# Changing a nanobody's interface with a zinc ribbon protein

The surface this nanobody covers has two parts: a patch of loops and a short helix that mixes polar, acidic and hydrophobic side chains, and a largely hydrophobic helical face. It belongs to a putative zinc ribbon domain-containing protein from Bacteroidota. All structures and binding outcomes here are computed, not measured.

Target sequence: MKTTDMNICQNCGIPIRSMSDFGTYADGSANTDYCFDCYQDGLFTDHIITLEEKMARNIAIAQKLGMTRSKAHQMAKSKLRGLSRWHKSRKKVSSKKKEQGDT

Starting nanobody: QVQLVESGGGLVQAGGSLRLSCAASGSIPGINTMGWYRQAPGKQRELVAAITRGGSTLYADSVKGRFTISRDNAKNTVYLQMNSLKPGDTAVYYCNLKQKILYEIYEYWGQGTQVTVSS

Predicted complex (target, then binder):
Amino acid sequence: MKTTDMNICQNCGIPIRSMSDFGTYADGSANTDYCFDCYQDGLFTDHIITLEEKMARNIAIAQKLGMTRSKAHQMAKSKLRGLSRWHKSRKKVSSKKKEQGDT
Amino acid sequence: QVQLVESGGGLVQAGGSLRLSCAASGSIPGINTMGWYRQAPGKQRELVAAITRGGSTLYADSVKGRFTISRDNAKNTVYLQMNSLKPGDTAVYYCNLKQKILYEIYEYWGQGTQVTVSS
Repeated sequence: MKTTDMNICQNCGIPIRSMSDFGTYADGSANTDYCFDCYQDGLFTDHIITLEEKMARNIAIAQKLGMTRSKAHQMAKSKLRGLSRWHKSRKKVSSKKKEQGDT
Repeated sequence: QVQLVESGGGLVQAGGSLRLSCAASGSIPGINTMGWYRQAPGKQRELVAAITRGGSTLYADSVKGRFTISRDNAKNTVYLQMNSLKPGDTAVYYCNLKQKILYEIYEYWGQGTQVTVSS
């Protein structure tokens, strides 16, 4: 972990500037890797499992806010691709995690 | 623009209870978290409790088990039930709303309400 003194939510890319911006573990303590929206009670709050899905959602939101598709795509790429949630991506060997891989 | 209005502060004896309320008005689309901070004289403002729209909560260790945060999403109102109050809980309590939009958090504060706990 770097000593930059700024935390970036590793799921959505927002800067985390105060204790109340952090996500929470099941016992209510802060998870400093994620923001309050992305990680609650020890779990990720979304069902998005790929960077591509996350980018598509953020691009759509940005366009609704008036951004061009090109700028929305560039911003999503810039903000999301470096985050550990998406770049520590699994090197899947075609196994399903919930249905096959646990047996 | 969001405006936050707190109520419910006052003077109470140690061991007593108070209930704070904070109503938010204005446009509050999307993802948001509401909460309470407090600031005693000569100290930095500190988180007391926060609650997401979905009901997930976060408490400072010093208030766990004594304070309960809740919210009414239809009224955009957050509540803080403060039980077993101690003189050390004396502070100005501020309502806070944080709104996540894409890659930024926007933050709004109320004017504060005084809570004084006498021994």

Numbering is sequential along each chain, with no antibody scheme. The binder's CDR1 and CDR2 loops meet target F36, D37 and Q40, its framework lies against target S20, and CDR3 reaches from target D21 to the helical face around N58 and M75. Each step makes its changes to the binder, beginning from the best design so far.

## Step 1: L102A

L102, in CDR3, rests against target N58, I61, A62 and L65. L102A is worth a look, because it is predicted to impair binding severely. The variant cannot be placed reliably on the target. Alanine is probably too short to cover this hydrophobic patch, and L102 stays.

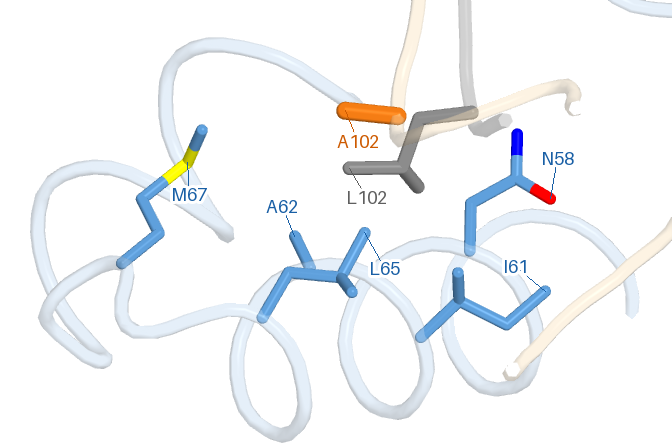
L102A beside target N58, I61, A62 and L65, with the old side chain gray, the new one orange and target residues blue. Each close-up shows one of several predicted models, with close polar atoms joined by dashes; the text counts only contacts that most of the models share.

## Step 2: T33M, Y103M and I105M

T33, in CDR1, touches target F36. In CDR3, Y103 hydrogen-bonds to target N58 and lies against M75, K79 and L80, while I105 meets target I14, D21 and F36. Assuming the binder acquires all three methionines, the complex is expected to be about as stable as before.

M33 keeps target F36, M103 only K79, and M105 both D21 and F36. New contacts elsewhere, including a hydrogen bond from binder T52 to target Q40, may offset the losses. The changes are not kept.

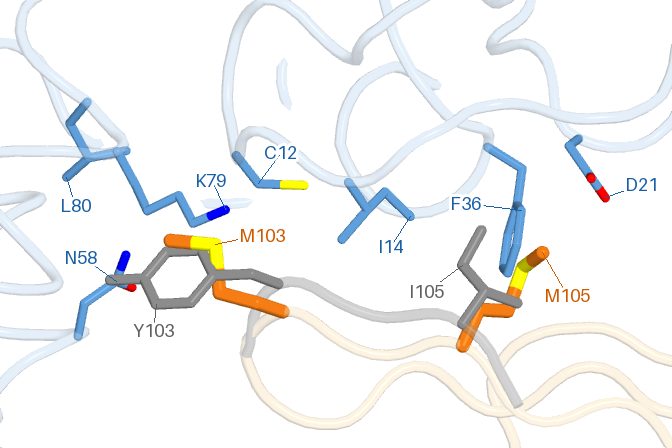
Y103M and I105M with target I14, D21, F36, N58 and K79.

## Step 3: Y103F, E104P and I105N

These CDR3 changes replace Y103 on the helical face, I105 against target I14, D21 and F36, and E104, which only grazes target I14, P15 and R17. Here's the takeaway: predicted binding deteriorates sharply.

No dependable bound structure emerges. Proline may distort the loop, and asparagine may suit its hydrophobic neighbors poorly, but the effects cannot be separated. All three are dropped.

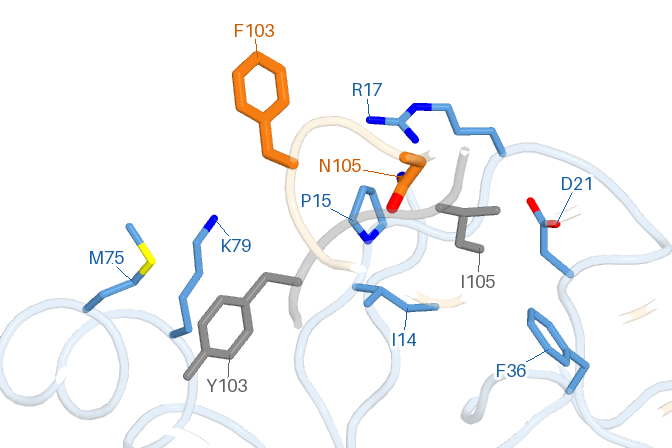
Y103F and I105N laid onto the earlier design's pose, near target I14, D21, F36 and M75.

## Step 4: S56N, L102Y and Y103R

S56, in CDR2, touches target Q40, while L102 and Y103 cover the helical face. This trio deserves a look, because it greatly weakens modelled binding. How the variant would sit is uncertain. A bulky ring and a positive charge may fit badly on a hydrophobic surface bordered by target K79. The starting design stands.

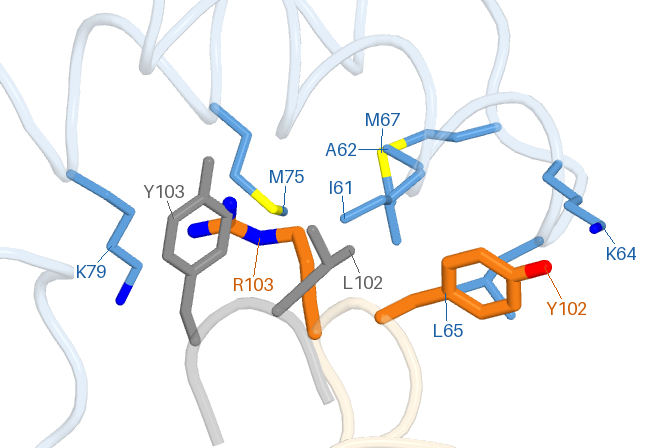
L102Y and Y103R laid onto the earlier design's pose, near target I61, L65, M75 and K79.

## Step 5: T33P and K98A

T33 touches target F36, and K98, in CDR3, forms hydrogen bonds with target S18 and S20 and a salt bridge with D21. If the binder takes both changes, the complex is predicted to be less stable.

The new contacts cannot be read with confidence. Alanine cannot make lysine's polar bonds and proline restricts the backbone, so either could be responsible. Neither is kept.

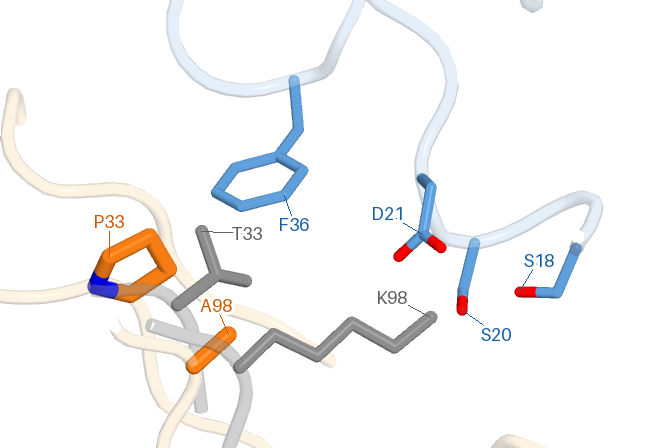
K98A and T33P with target S18, S20, D21 and F36.

## Step 6: Y103V

Y103 spans target N58, M75, K79 and L80. The takeaway for Y103V is that computed binding deteriorates greatly. The variant finds no convincing position on the target. Short, branched valine probably lacks the reach of tyrosine or a flexible methionine, and Y103 stays.

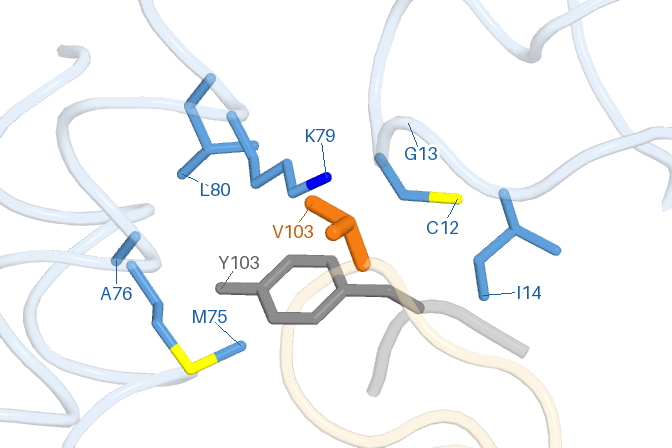
Y103V with target M75, A76, K79 and L80.

## Step 7: T33N, L58I and K100F

T33 touches target F36, and L58, in CDR2, skims target M19, S20 and G28. K100, in CDR3, lies along target C12 and I14 and forms a salt bridge with D37. The combination is worth examining, because it is predicted to impair binding.

All three new side chains touch target F36, and F100 still meets target I14 and D37. Phenylalanine cannot pair with the aspartate's charge, a plausible cost, though not one tested alone. The set is discarded.

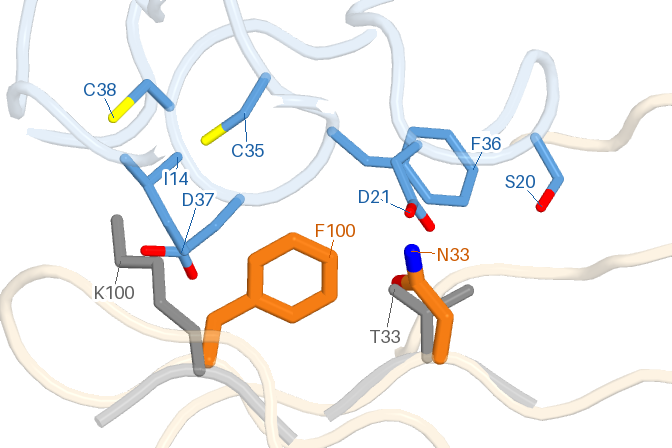
K100F and T33N with target I14, F36 and D37.

## Step 8: Y103F and I105M

Y103 hydrogen-bonds to target N58, and I105 sits against target I14, D21 and F36. Assuming the binder acquires this pair, the modelled complex is about as stable as before.

F103 lies against target C12, G13, M75, A76, K79 and L80, but both it and binder L102 lose touch with target N58. M105 keeps target I14 and gains a backbone hydrogen bond with R17, which may balance the loss. The starting design remains the best so far.

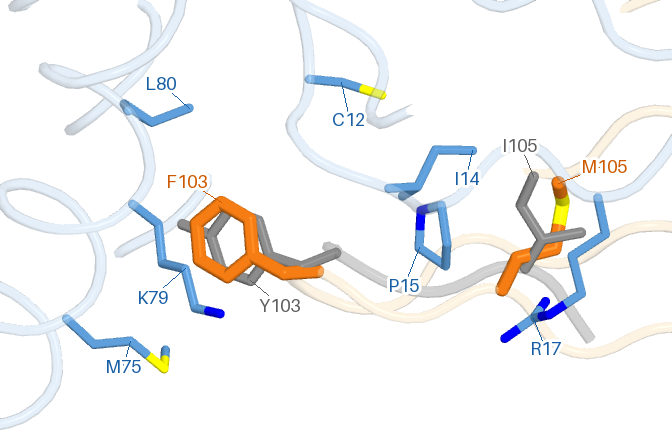
Y103F and I105M with target C12, I14, R17, M75 and K79.

## Step 9: I31N, S56N and Y103L

I31, in CDR1, touches target D37, S56 touches target Q40, and Y103 sits on the helical face. Here's the takeaway for these three: expected binding falls steeply.

There is no trustworthy placement to inspect. Leucine may share valine's difficulty in replacing the ring at 103, although either asparagine could contribute. None goes forward.

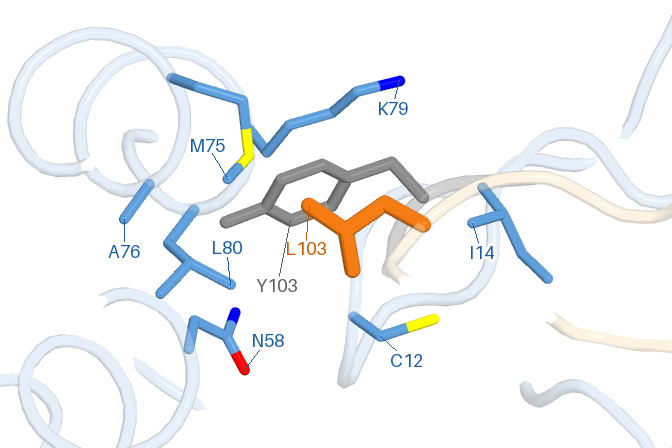
Y103L with target N58, M75, K79 and L80.

## Step 10: L102I and I105S

L102 covers target N58, I61, A62 and L65, and I105 meets target I14, D21 and F36. This pair is worth a look, because it hardly moves predicted binding.

I102 keeps leucine's partners, while S105 only brushes the target. Elsewhere, binder T52 reaches target F36 and binder S56 hydrogen-bonds to target Q40. A similar hydrophobic side chain seems sufficient at 102, and bulk at 105 appears dispensable here. The pair is not adopted.

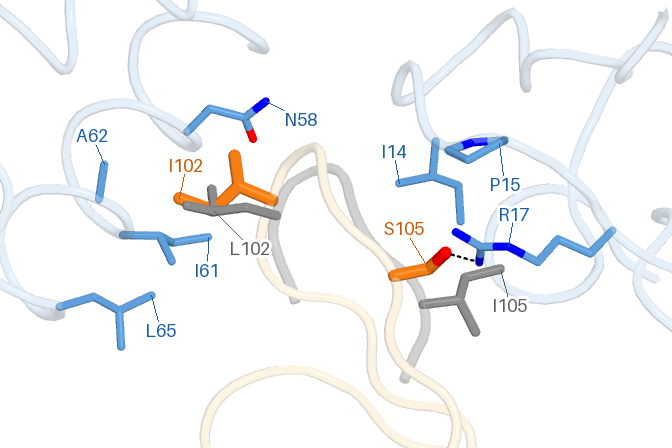
L102I and I105S with target I14, N58, I61, A62 and L65.

## Step 11: Y103F

This change removes only the hydroxyl of Y103, the residue that hydrogen-bonds to target N58. With Y103F alone, the complex is predicted to be less stable.

The ring has the same neighbors as in step 8, again without target N58. The missing hydrogen bond is the likely cost, and the comparison suggests that I105M compensates in that earlier pair. Tyrosine stays.

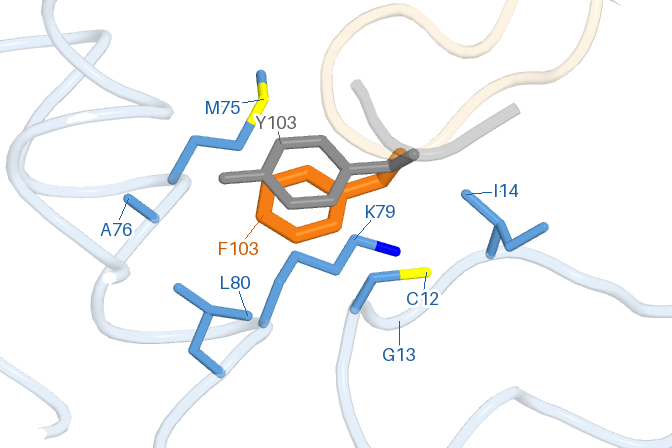
Y103F with target C12, G13, M75, A76, K79 and L80.

## Step 12: I31P

I31 lies in CDR1, against target D37. Here's the takeaway for I31P: predicted binding improves greatly.

P31 still touches target D37, and the new contacts appear in CDR2. Binder T52 meets target F36 and hydrogen-bonds to Q40, while binder S56 hydrogen-bonds to target T24. Proline may hold CDR1 in a shape that seats the neighboring loop better. The T52 contacts also appear in variants that do not improve, so they are unlikely to be the whole explanation. I31P is carried forward.

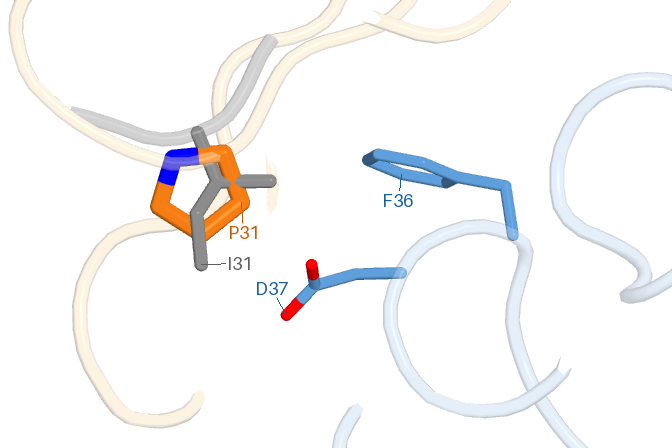
I31P with target F36 and D37.

## Step 13: T52V, G54R and Y103F

T52 now touches target F36 and hydrogen-bonds to Q40, which its CDR2 neighbor G54 scarcely reaches. Y103 bonds to target N58. These changes merit a look, because they impair computed binding relative to the I31P design.

V52 keeps the packing but loses the hydrogen bond, as does F103 at target N58, and R54 makes only glancing contact. Removing the two hydroxyls probably costs more than arginine adds. The set is dropped.

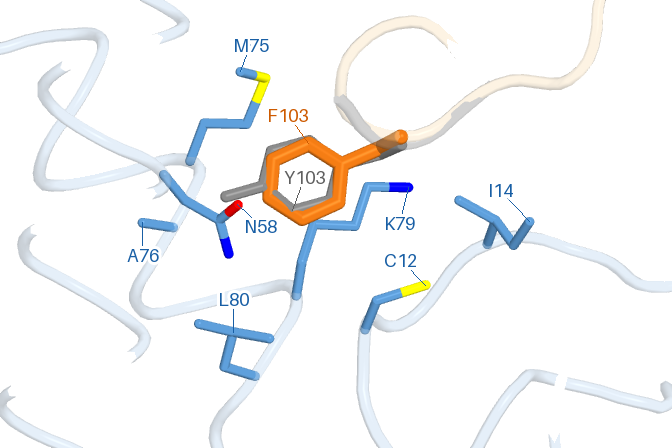
Y103F with target N58, M75, A76 and K79.

## Step 14: T33P, T52K and S56A

T33 and T52 share target F36, T52 bonds to target Q40, and S56 bonds to target T24 and D41. Assuming the binder acquires all three changes, the complex is expected to be far less stable.

K52 trades its old partners for a hydrogen bond to target T24, and A56 loses serine's bonds. Binder R53 gains a salt bridge with target D37, but P31 leaves that residue, and framework Y37 and L47 leave target S20. Such scattered losses suggest that the binder shifts on the surface. None of the changes is kept.

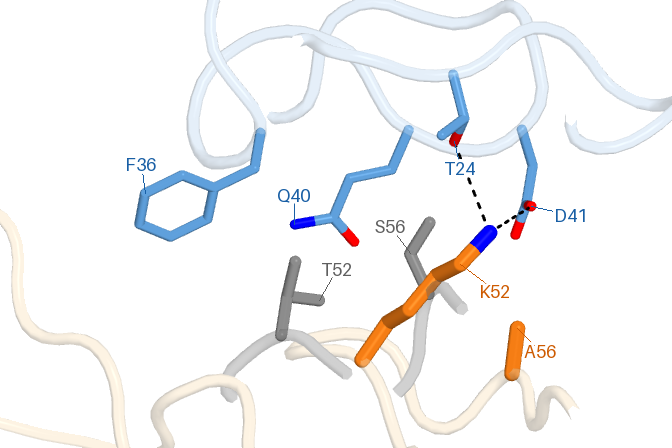
T52K and S56A with target T24, F36, Q40 and D41.

## Step 15: T52L and S56A

T52 and S56 supply CDR2's hydrogen bonds to target Q40, T24 and D41. The takeaway for this pair: modelled binding deteriorates markedly.

L52 still lies against target F36 and Q40, but A56 has no lasting contact, and binder L58 moves from target T24 to S20. The larger leucine may displace a loop that has also lost its polar bonds. The I31P design remains the best so far.

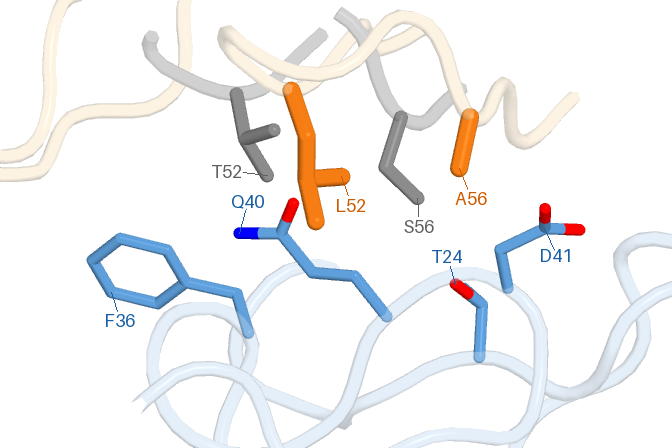
T52L and S56A with target T24, F36, Q40 and D41.

## Step 16: T52S and E104D

T52 rests on target F36 and Q40, while E104 only skirts target I14 and R17. These conservative changes are worth a look, because they are predicted to weaken binding.

S52 keeps the hydrogen bond to target Q40 but loses the packing, and D104 remains peripheral. Threonine's methyl group may therefore matter alongside its hydroxyl, though E104D cannot be ruled out. Both changes are set aside.

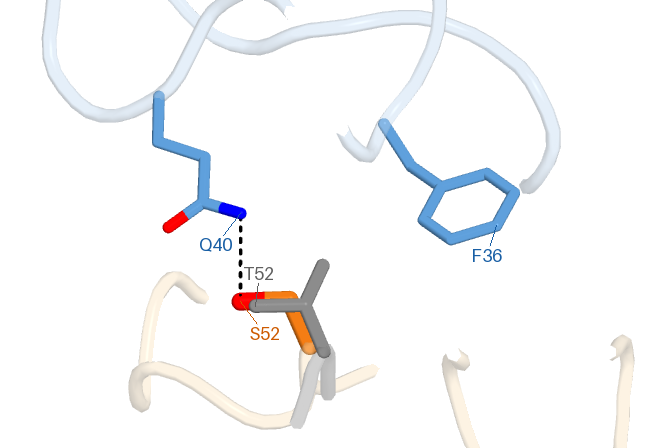
T52S with target F36 and Q40.

## Step 17: S56A and L58M

S56 hydrogen-bonds to target T24 and D41 and touches Q40, while L58 rests on target T24. Should the binder acquire both changes, the complex is predicted to be more stable.

A56 gives up the hydrogen bonds but still touches target Q40, and M58 extends across target M19, T24 and A30. Methionine's flexible reach may outweigh the lost bonds. Alanine at 56 appears tolerable in this setting, where T52 is intact, unlike in steps 14 and 15. Both changes join I31P.

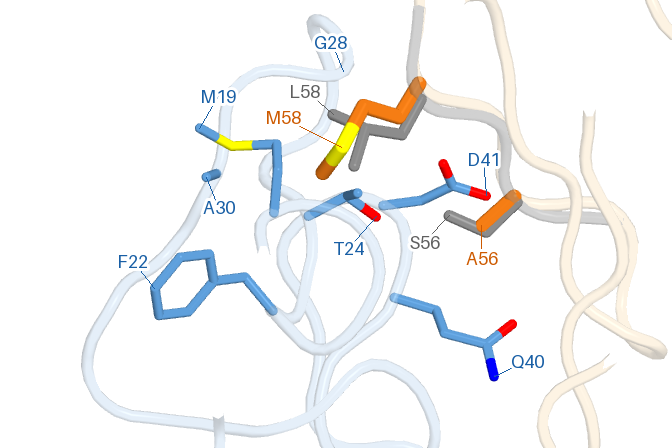
L58M and S56A with target M19, T24, A30, Q40 and D41.

## Step 18: T33V, K98N and E107Q

T33 touches target F36, K98 bonds to target S18, S20 and D21, and E107, in CDR3, has no consistent partner. Here's the takeaway for this trio: computed binding improves.

V33 meets both target S20 and F36. N98 gives up the salt bridge but hydrogen-bonds to target S18 and D21, which Q107 just brushes. Binder Y37 and A50 close in on target S20, with Y37 bonding to its backbone, as binder L47 leaves it. A shorter side chain at 98 may allow a closer fit, but no single change can take the credit. All three are carried forward.

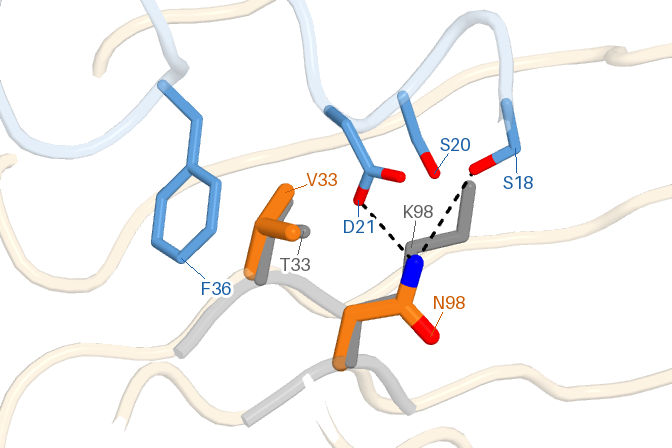
K98N and T33V with target S18, S20, D21 and F36.

## Step 19: V33P

V33 sits against target S20 and F36. V33P is worth a look, because it is predicted to impair binding badly.

P33 keeps only target F36. Binder Y37 loses its packing and its hydrogen bond to the backbone at target S20, and binder T52 loses target F36. Proline probably distorts the backbone here, consistent with both earlier variants containing it at 33. Valine stays.

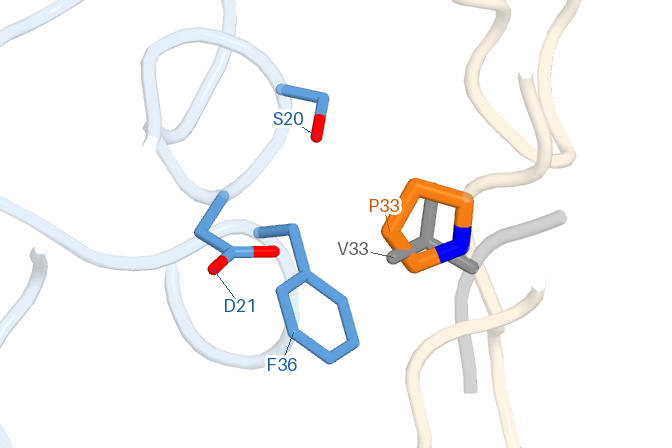
V33P with target S20, D21 and F36.

## The resulting design

The best design overall comes from step 18 and carries I31P, T33V, S56A, L58M, K98N and E107Q. Its predicted binding is far better than the starting nanobody's, and its interface is modelled with confidence.

Final nanobody: QVQLVESGGGLVQAGGSLRLSCAASGSIPGPNVMGWYRQAPGKQRELVAAITRGGATMYADSVKGRFTISRDNAKNTVYLQMNSLKPGDTAVYYCNLNQKILYEIYQYWGQGTQVTVSS

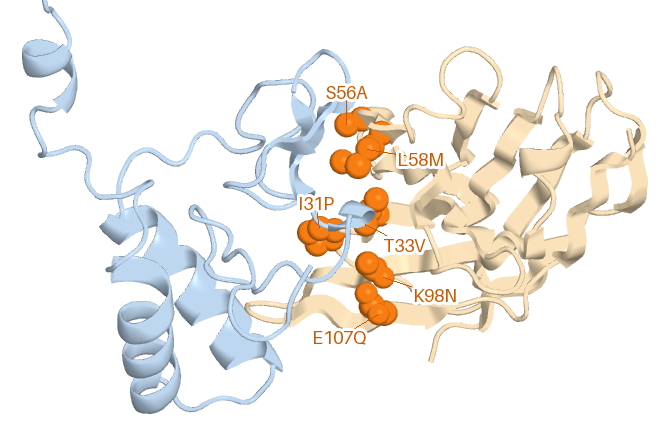
The whole final complex, with the target pale blue, the binder pale orange and side chains that differ from the start as orange spheres.

## What this target wants from a binder

On the helical face, the predictions favor leucine or a similar hydrophobic side chain at binder position 102, and tyrosine at 103 to lie against target M75 and K79 while bonding to N58. Position 105 seems more forgiving.

Around target F36, D37 and Q40, they favor proline at binder position 31, the only gain traced to a single change. They also lean toward threonine at 52, which both packs and hydrogen-bonds, and lysine at 100 opposite target D37. Near target S18 to T24, they favor methionine at 58 together with alanine at 56, and valine at 33 together with asparagine at 98 and glutamine at 107, with framework Y37 close against target S20.

The predictions argue against alanine at 102, valine at 103, phenylalanine at 103 on its own, and proline at 33. Less directly, they discourage replacing binder T52 or K100, since every combination that does so is predicted to bind more weakly.